The target is a CdiI immunity protein domain-containing protein from Methylobacterium.

Target sequence: MQQPPEFKKFSLQFYSGILDDVETEEELIDTVLSPFQDEQQRSRLRSYLNTIIQDDIDDKELQSIWWSSSADTVFRDSFGLRQLLKMARDRL

Starting nanobody, numbered sequentially: EVQLVESGGGLVQPGRSLTLSCAASGFTFGKHDMGWYRQAPGKQRELVAAIDDTNADYADSVKGRFTISRDNAKNSIYLQMNSLRPEDTALYYCAALHKNIPMMYWGQGTQVTVSS

Predicted starting complex, target first:
Amino acid sequence: MQQPPEFKKFSLQFYSGILDDVETEEELIDTVLSPFQDEQQRSRLRSYLNTIIQDDIDDKELQSIWWSSSADTVFRDSFGLRQLLKMARDRL
Amino acid sequence: EVQLVESGGGLVQPGRSLTLSCAASGFTFGKHDMGWYRQAPGKQRELVAAIDDTNADYADSVKGRFTISRDNAKNSIYLQMNSLRPEDTALYYCAALHKNIPMMYWGQGTQVTVSS
């Protein structure tokens, strides 16, 4: 699946070293969403996140989506990845 | 830039020992739990051993044979692997795990091959 520009921009916010700059998931989400101030960008990102966290996207596929993104960090398991993406969607 | 550089892998015979090393840089080492993962051909990556400030934990398949240690002064972790078996053959990855967020960094891995 080709990733939209908004998801590439989102995943770029998970830069190398970010785990020193945040202490909680809430702080992480605030940090990675801070560049998304435009409502059209927010709407497009929210739609994409909602699409990839649906039940018909299994855990292996979701991990593959994250692995192929621009993020420099990975998740310990698919549950953590899915939960963080749901939190991000809900804050957009 | 975060780096995790594994070393010490190789080809060894069953029953022999190896020590893996991982040198870490680019993050606050002491703030992270550390671990070793491995991935055998055709299998999923699995946790082998993890160490926080005070405790180590191991996969059942390696308990009593493998020992993880960390040296915060050298920003390094080690895996002492004793009584190696063919089923320990895998690519071994060093990982740095965030304590509160289910995210981590991992390295490129070092190959361990246990064969007659």

All structures and changes in binding described here are computed predictions, not measurements.

## Variant 1

In the nanobody's CDR3, Met103 rests against target Phe14, Leu19, Thr73 and Phe75. What does Met103Thr do?

Prediction: The mutation is damaging, and the starting sequence remains the working design. No reliable binding geometry emerges, so lost hydrophobic contact is only a possible cause.

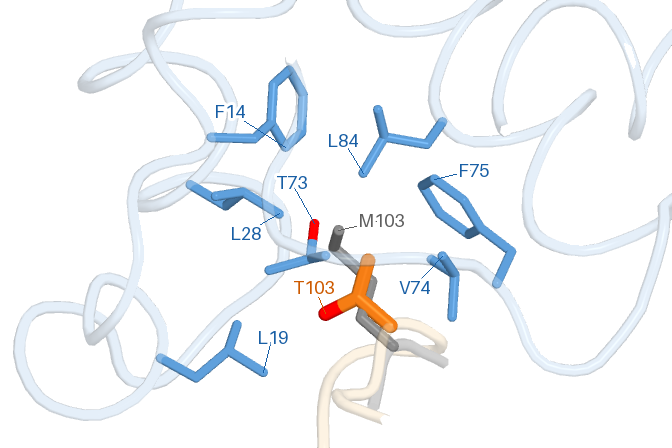
Met103Thr, old side chain gray and new orange, with target Phe14, Leu19, Thr73 and Phe75 in blue. Here and below, any dashes link polar atoms that lie close in one sampled model; the text counts only contacts that most of the models share.

## Variant 2

His32 in CDR1 only grazes target Leu19 and Asp20. How does His32Phe fare?

Prediction: It is advantageous and enters the working design. Phe32 lies against target Leu19, whose nonpolar side chain probably suits a phenyl ring better than a polar imidazole.

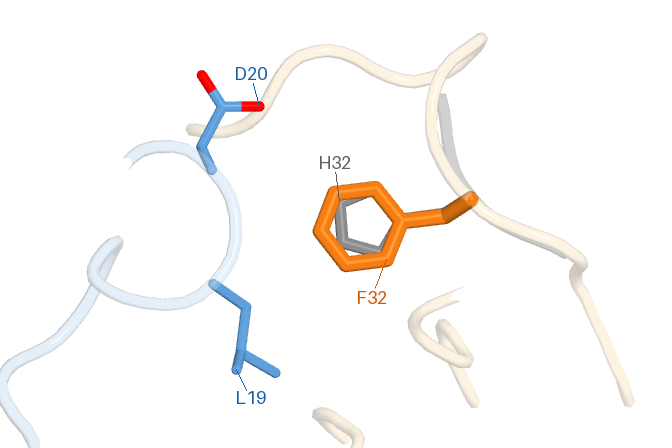
His32Phe beside target Leu19 and Asp20.

## Variant 3

With Phe32 in place, Met103 still meets target Phe14, Leu19, Thr73 and Phe75. What does Met103Thr do now?

Prediction: The effect is strongly negative, and methionine stays. Threonine keeps target Leu19 and Phe75 but loses the other contacts, apparently without a compensating hydrogen bond.

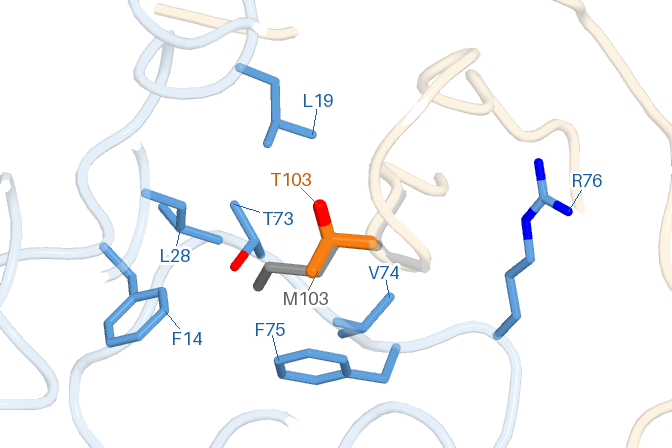
Met103Thr near target Phe14, Leu19, Thr73 and Phe75.

## Variant 4

Pro102 touches target Glu25 and Gly80 and shares a backbone hydrogen bond with Arg76, while the binder's Met103 occupies its largely hydrophobic patch. What follows from Pro102Ser + Met103Thr?

Prediction: The pair is expected to stabilize the complex, and both are kept. Ser102 hydrogen-bonds to target Glu25 through backbone and side chain, Thr103 bonds to target Thr73 and the Val74 backbone, and both touch target Phe75. Since Met103Thr alone is damaging, replacing the rigid proline probably lets threonine reach its polar partners.

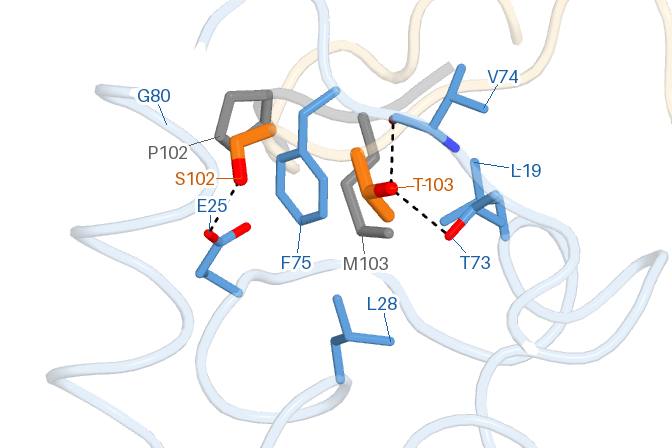
Pro102Ser + Met103Thr with target Glu25, Thr73, Val74 and Phe75.

## Variant 5

Thr103 now bonds to target Thr73 and Val74. What happens with the longer side chain of Thr103Gln?

Prediction: It is severely damaging, so threonine remains. Glutamine reaches target Phe14 and Leu19 and still bonds to Thr73, but loses the Val74 backbone. That bond may matter more than added reach.

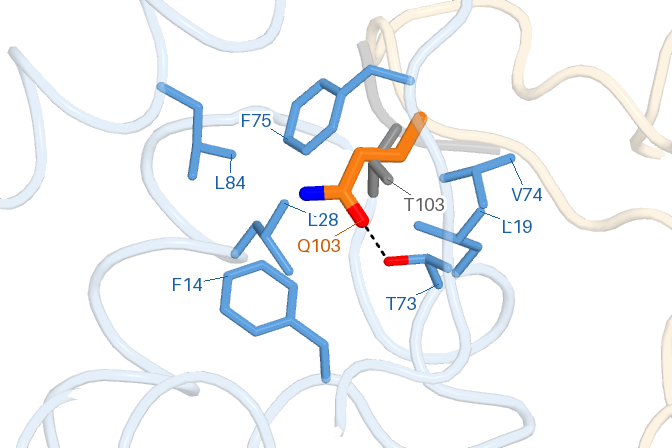
Thr103Gln among target Phe14, Leu19, Thr73 and Val74.

## Variant 6

Ser102 bonds to target Glu25 and touches Phe75. Does Ser102Thr make a difference?

Prediction: It is tolerated with no clear gain, and serine stays. Threonine loses the contact with target Phe75 but preserves the bonds to Glu25, suggesting that a small hydroxyl-bearing residue is what counts.

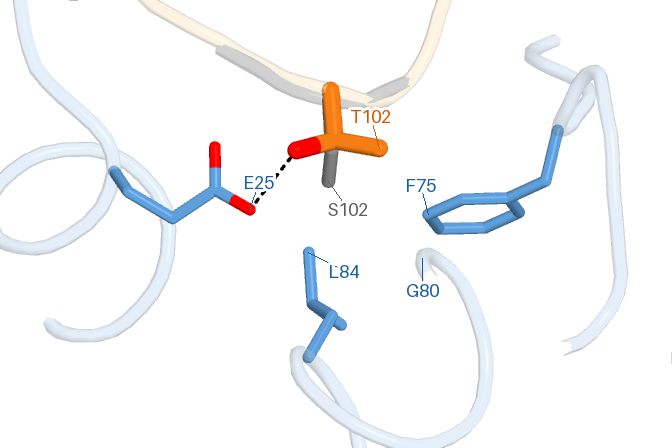
Ser102Thr beside target Glu25 and Phe75.

## Variant 7

Ala56 in CDR2 has no consistent target contact, Leu97 skims target Arg76, and Thr103 bonds to target Thr73 and Val74. What about Ala56Gly + Leu97Glu + Thr103Met?

Prediction: The combined effect is negative, and none is adopted. Gly56 makes no lasting contact, Glu97 forms a salt bridge with target Arg76, and Met103 trades hydrogen bonds for hydrophobic contact. Other CDR3 bonds to the target backbone also shift or vanish. These losses may outweigh the salt bridge, though no single mutation can be blamed.

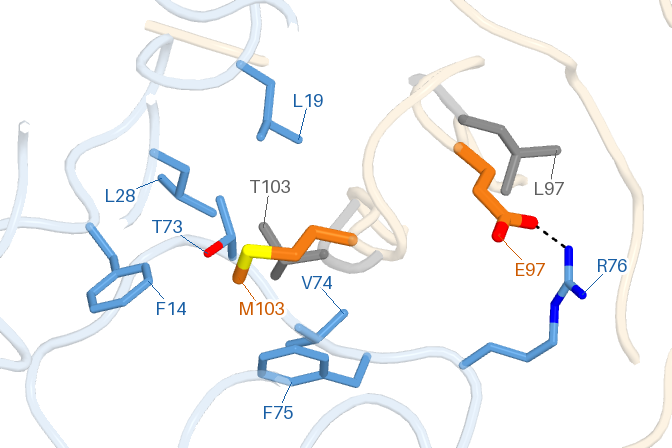
Leu97Glu + Thr103Met with target Leu19, Thr73, Phe75 and Arg76.

## Variant 8

Ser102 offers its hydroxyl to target Glu25. How does Ser102Tyr, with its hydroxyl on a ring, compare?

Prediction: It is highly damaging and is dropped. The complex cannot be modelled with confidence; the ring may be too bulky for a site that accepts serine and threonine.

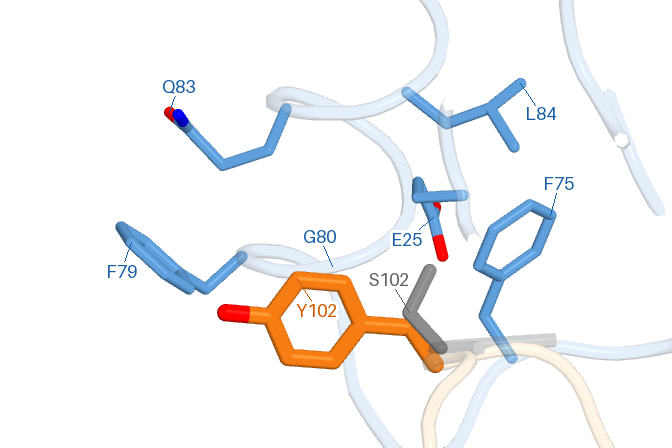
Ser102Tyr near target Glu25, Phe75 and Gly80.

## Variant 9

His98 in CDR3 contacts target Leu19 and Glu23 and bonds to the Val22 backbone. What comes of His98Arg?

Prediction: The effect is positive, and Arg98 joins the working design. It bonds to the backbones of target Leu19 and Val22 and forms a salt bridge with Glu23. Its charge and multiple hydrogen-bond donors likely outweigh contacts lost by the binder's Asn100 and Ile101.

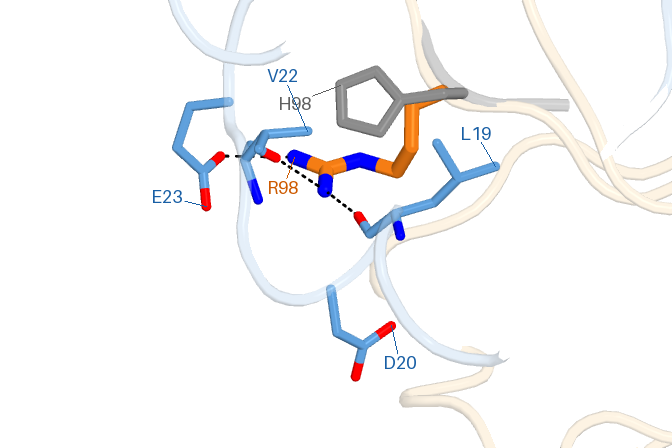
His98Arg with target Leu19, Val22 and Glu23.

## Variant 10

Ile101 lies along target Val22, Glu23 and Thr24. What is the effect of Ile101Met?

Prediction: It is expected to destabilize the complex, so isoleucine stays. Methionine touches the same residues, but the binder's Thr103 loses its hold on target Thr73. A flexible, unbranched chain may support the loop less well.

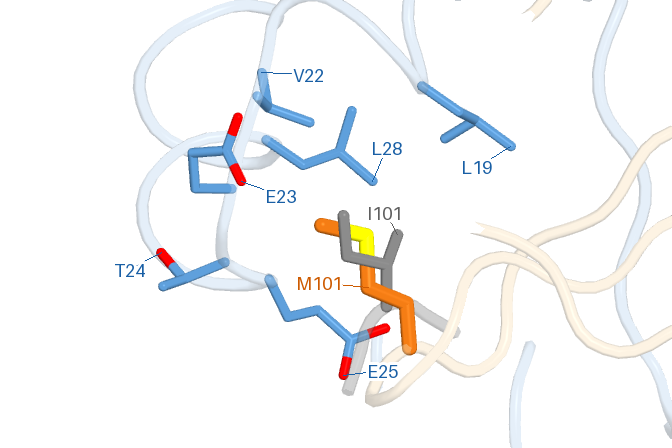
Ile101Met alongside target Val22, Glu23 and Thr24.

## Variant 11

Phe27 in CDR1 has only marginal contact with target Asp20. What does Phe27Arg bring?

Prediction: The effect is strongly negative, and the mutation is discarded. Arginine forms no salt bridge with target Asp20. The binder's Glu1 gains contact with target Ser16, but binder Thr28 loses its backbone bond to Asp20, hinting that CDR1 needs a hydrophobic residue here to hold its shape.

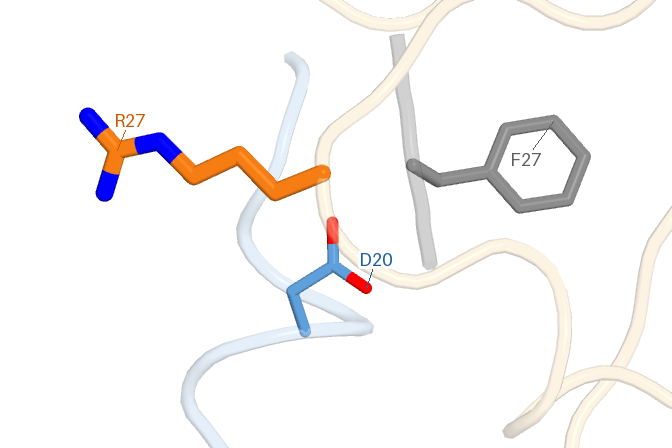
Phe27Arg near target Asp20.

## Variant 12

Ser102 engages target Glu25 and Phe75. What happens when Ser102Gly removes its side chain?

Prediction: The modelled complex is greatly destabilized, and serine is retained. Glycine merely brushes target Val74, Phe75 and Arg76. The bonds to target Glu25 disappear, as do those made by the binder's Thr103, suggesting that serine also positions its neighbour.

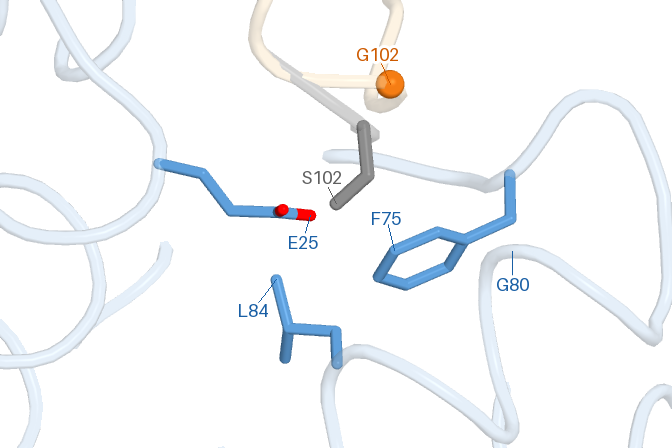
Ser102Gly with target Glu25 and Phe75.

## Variant 13

Phe27 grazes target Asp20, Leu97 now has no steady partner, and Asn100 hardly reaches target Glu25. How does Phe27Leu + Leu97Glu + Asn100Gly fare?

Prediction: The combination is advantageous, and all three carry forward. Leu27 and Gly100 remain peripheral, while Glu97 forms a salt bridge with target Arg76, which also gains contact with the binder's framework Tyr37. Charge pairing is a plausible reason, but this variant does not isolate it.

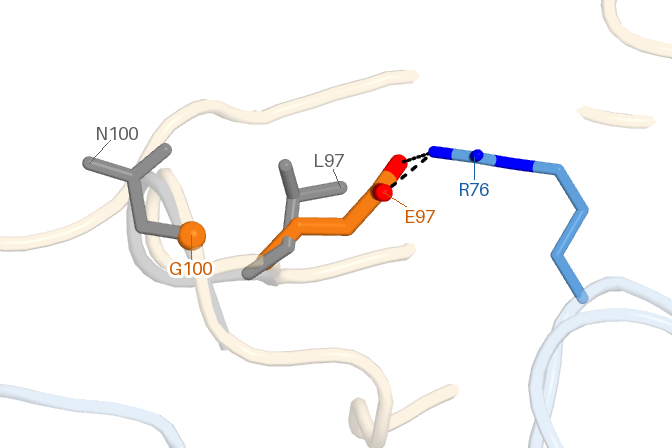
Leu97Glu + Asn100Gly with target Arg76.

## Variant 14

Thr103 bonds to target Thr73 and Val74, while Met104 pairs backbones with target Val74 and touches Arg76. What results from Thr103Trp + Met104Phe?

Prediction: The pair is very damaging and is set aside. Trp103 reaches a hydrophobic cluster including target Leu19, Leu28, Phe75 and Leu84, and Phe104 meets target Phe79. Both positions lose their hydrogen bonds, perhaps because the large rings displace the loop.

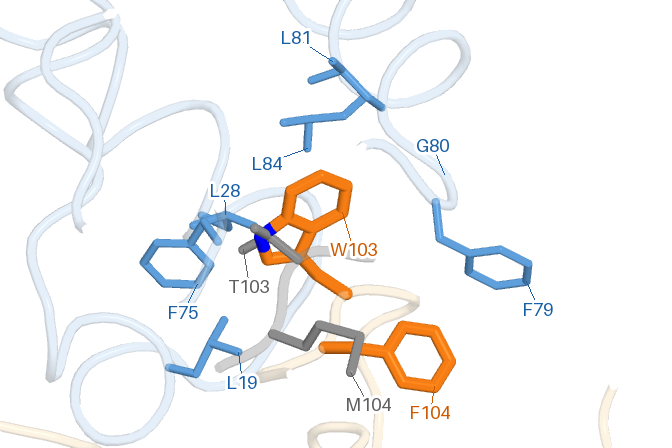
Thr103Trp + Met104Phe among target Leu19, Leu28, Phe75 and Phe79.

## Variant 15

Ile101 sits against target Val22 and Thr24. What does the smaller, polar side chain of Ile101Thr do?

Prediction: A large negative effect leaves the working design unchanged. Threonine touches target Thr24 and Glu25 but leaves Val22, and the binder's Thr103 loses its hydrogen bonds. Isoleucine's nonpolar bulk may help seat the loop.

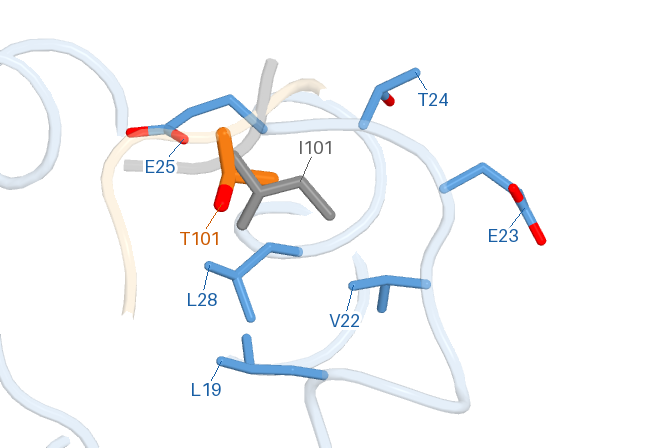
Ile101Thr beside target Val22, Thr24 and Glu25.

## Variant 16

Ser102 and Thr103 bond to target Glu25, Thr73 and Val74. What if Ser102Pro + Thr103Met restores the original pair?

Prediction: The reversal is damaging and is not kept. Pro102 touches target Glu25, and Met103 reaches target Phe14, Leu19 and Leu84. This packing apparently cannot replace the pair's hydrogen bonds and those lost between binder Tyr105 and target Ile18 and Leu19.

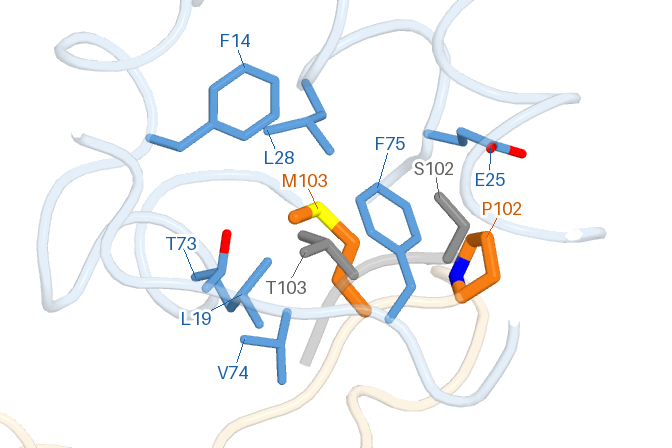
Ser102Pro + Thr103Met with target Leu19, Glu25, Thr73 and Val74.

## Variant 17

Phe32 leans on target Leu19, and Ile101 on target Val22 and Thr24. How does Phe32Ser + Ile101Leu compare?

Prediction: The effect is negative, so neither is adopted. Leu101 adds contact with target Leu19 as Ser32 gives it up, and the binder's Lys31 and Arg98 lose bonds to the target backbone. Removing the ring may contribute, but the mutations are not tested separately.

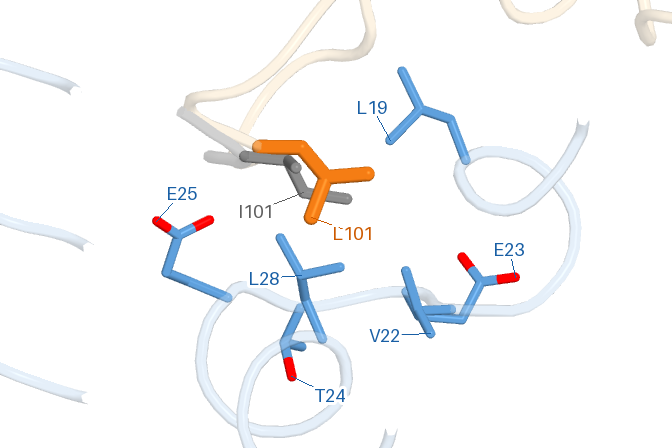
Ile101Leu near target Leu19, Val22 and Thr24.

## Variant 18

Leu27 skims target Asp20, while Ser102 and Thr103 bond to target Glu25, Thr73 and Val74. What does Leu27Phe + Ser102Pro + Thr103Met do?

Prediction: It is expected to destabilize the complex greatly, and the working design stands. Pro102 and Met103 again exchange hydrogen bonds for packing. The larger setback than in variant 16 suggests that leucine is preferable at position 27, although its contacts do not explain why.

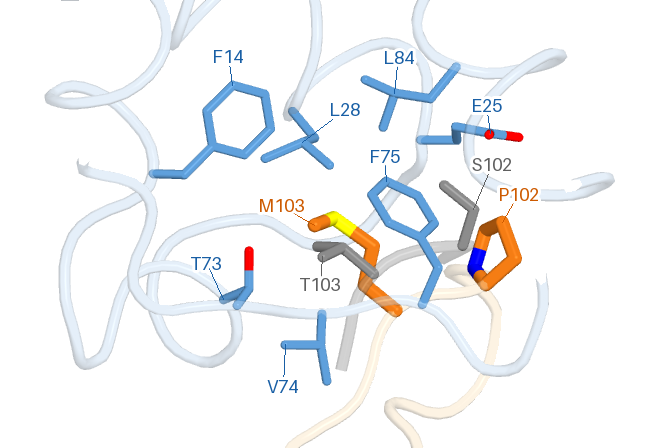
Ser102Pro + Thr103Met with target Phe14, Glu25, Thr73 and Phe75.

## What the target wants

The best design, predicted to bind far better than the start, carries Phe27Leu + His32Phe + Leu97Glu + His98Arg + Asn100Gly + Pro102Ser + Met103Thr.

Final sequence: EVQLVESGGGLVQPGRSLTLSCAASGLTFGKFDMGWYRQAPGKQRELVAAIDDTNADYADSVKGRFTISRDNAKNSIYLQMNSLRPEDTALYYCAAERKGISTMYWGQGTQVTVSS

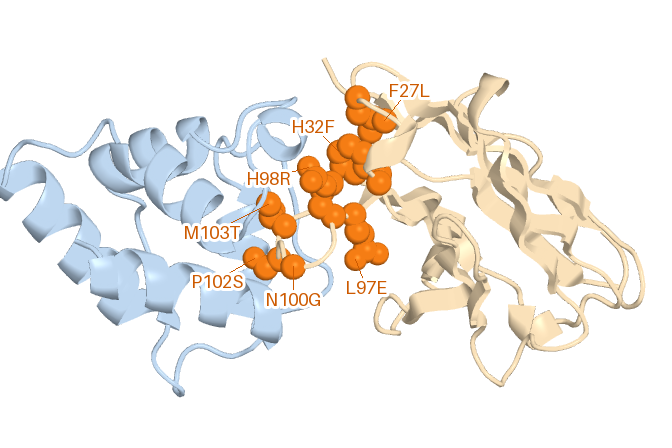
The final complex, target pale blue and binder pale orange, with mutated side chains as orange spheres.

The predictions favor a CDR3 held by hydrogen bonds: serine or threonine at 102 for target Glu25, together with Thr103 for target Thr73 and Val74. The binder's Met104 and Tyr105 extend this bonding along the target backbone, and its Thr28 holds target Asp20.

The favored design also pairs charges, with Lys31 and Arg98 facing target Glu23 and Glu97 facing target Arg76. Nonpolar contact comes from Phe32 on target Leu19 and Ile101 on target Val22 and Thr24.

On the binder, the predictions argue against arginine at 27, glycine or tyrosine at 102, methionine or threonine at 101, and Thr103 next to Pro102. Once Ser102 and Thr103 are in place, they disfavor every variant tried with a larger residue at 103, even though it touches more of the target.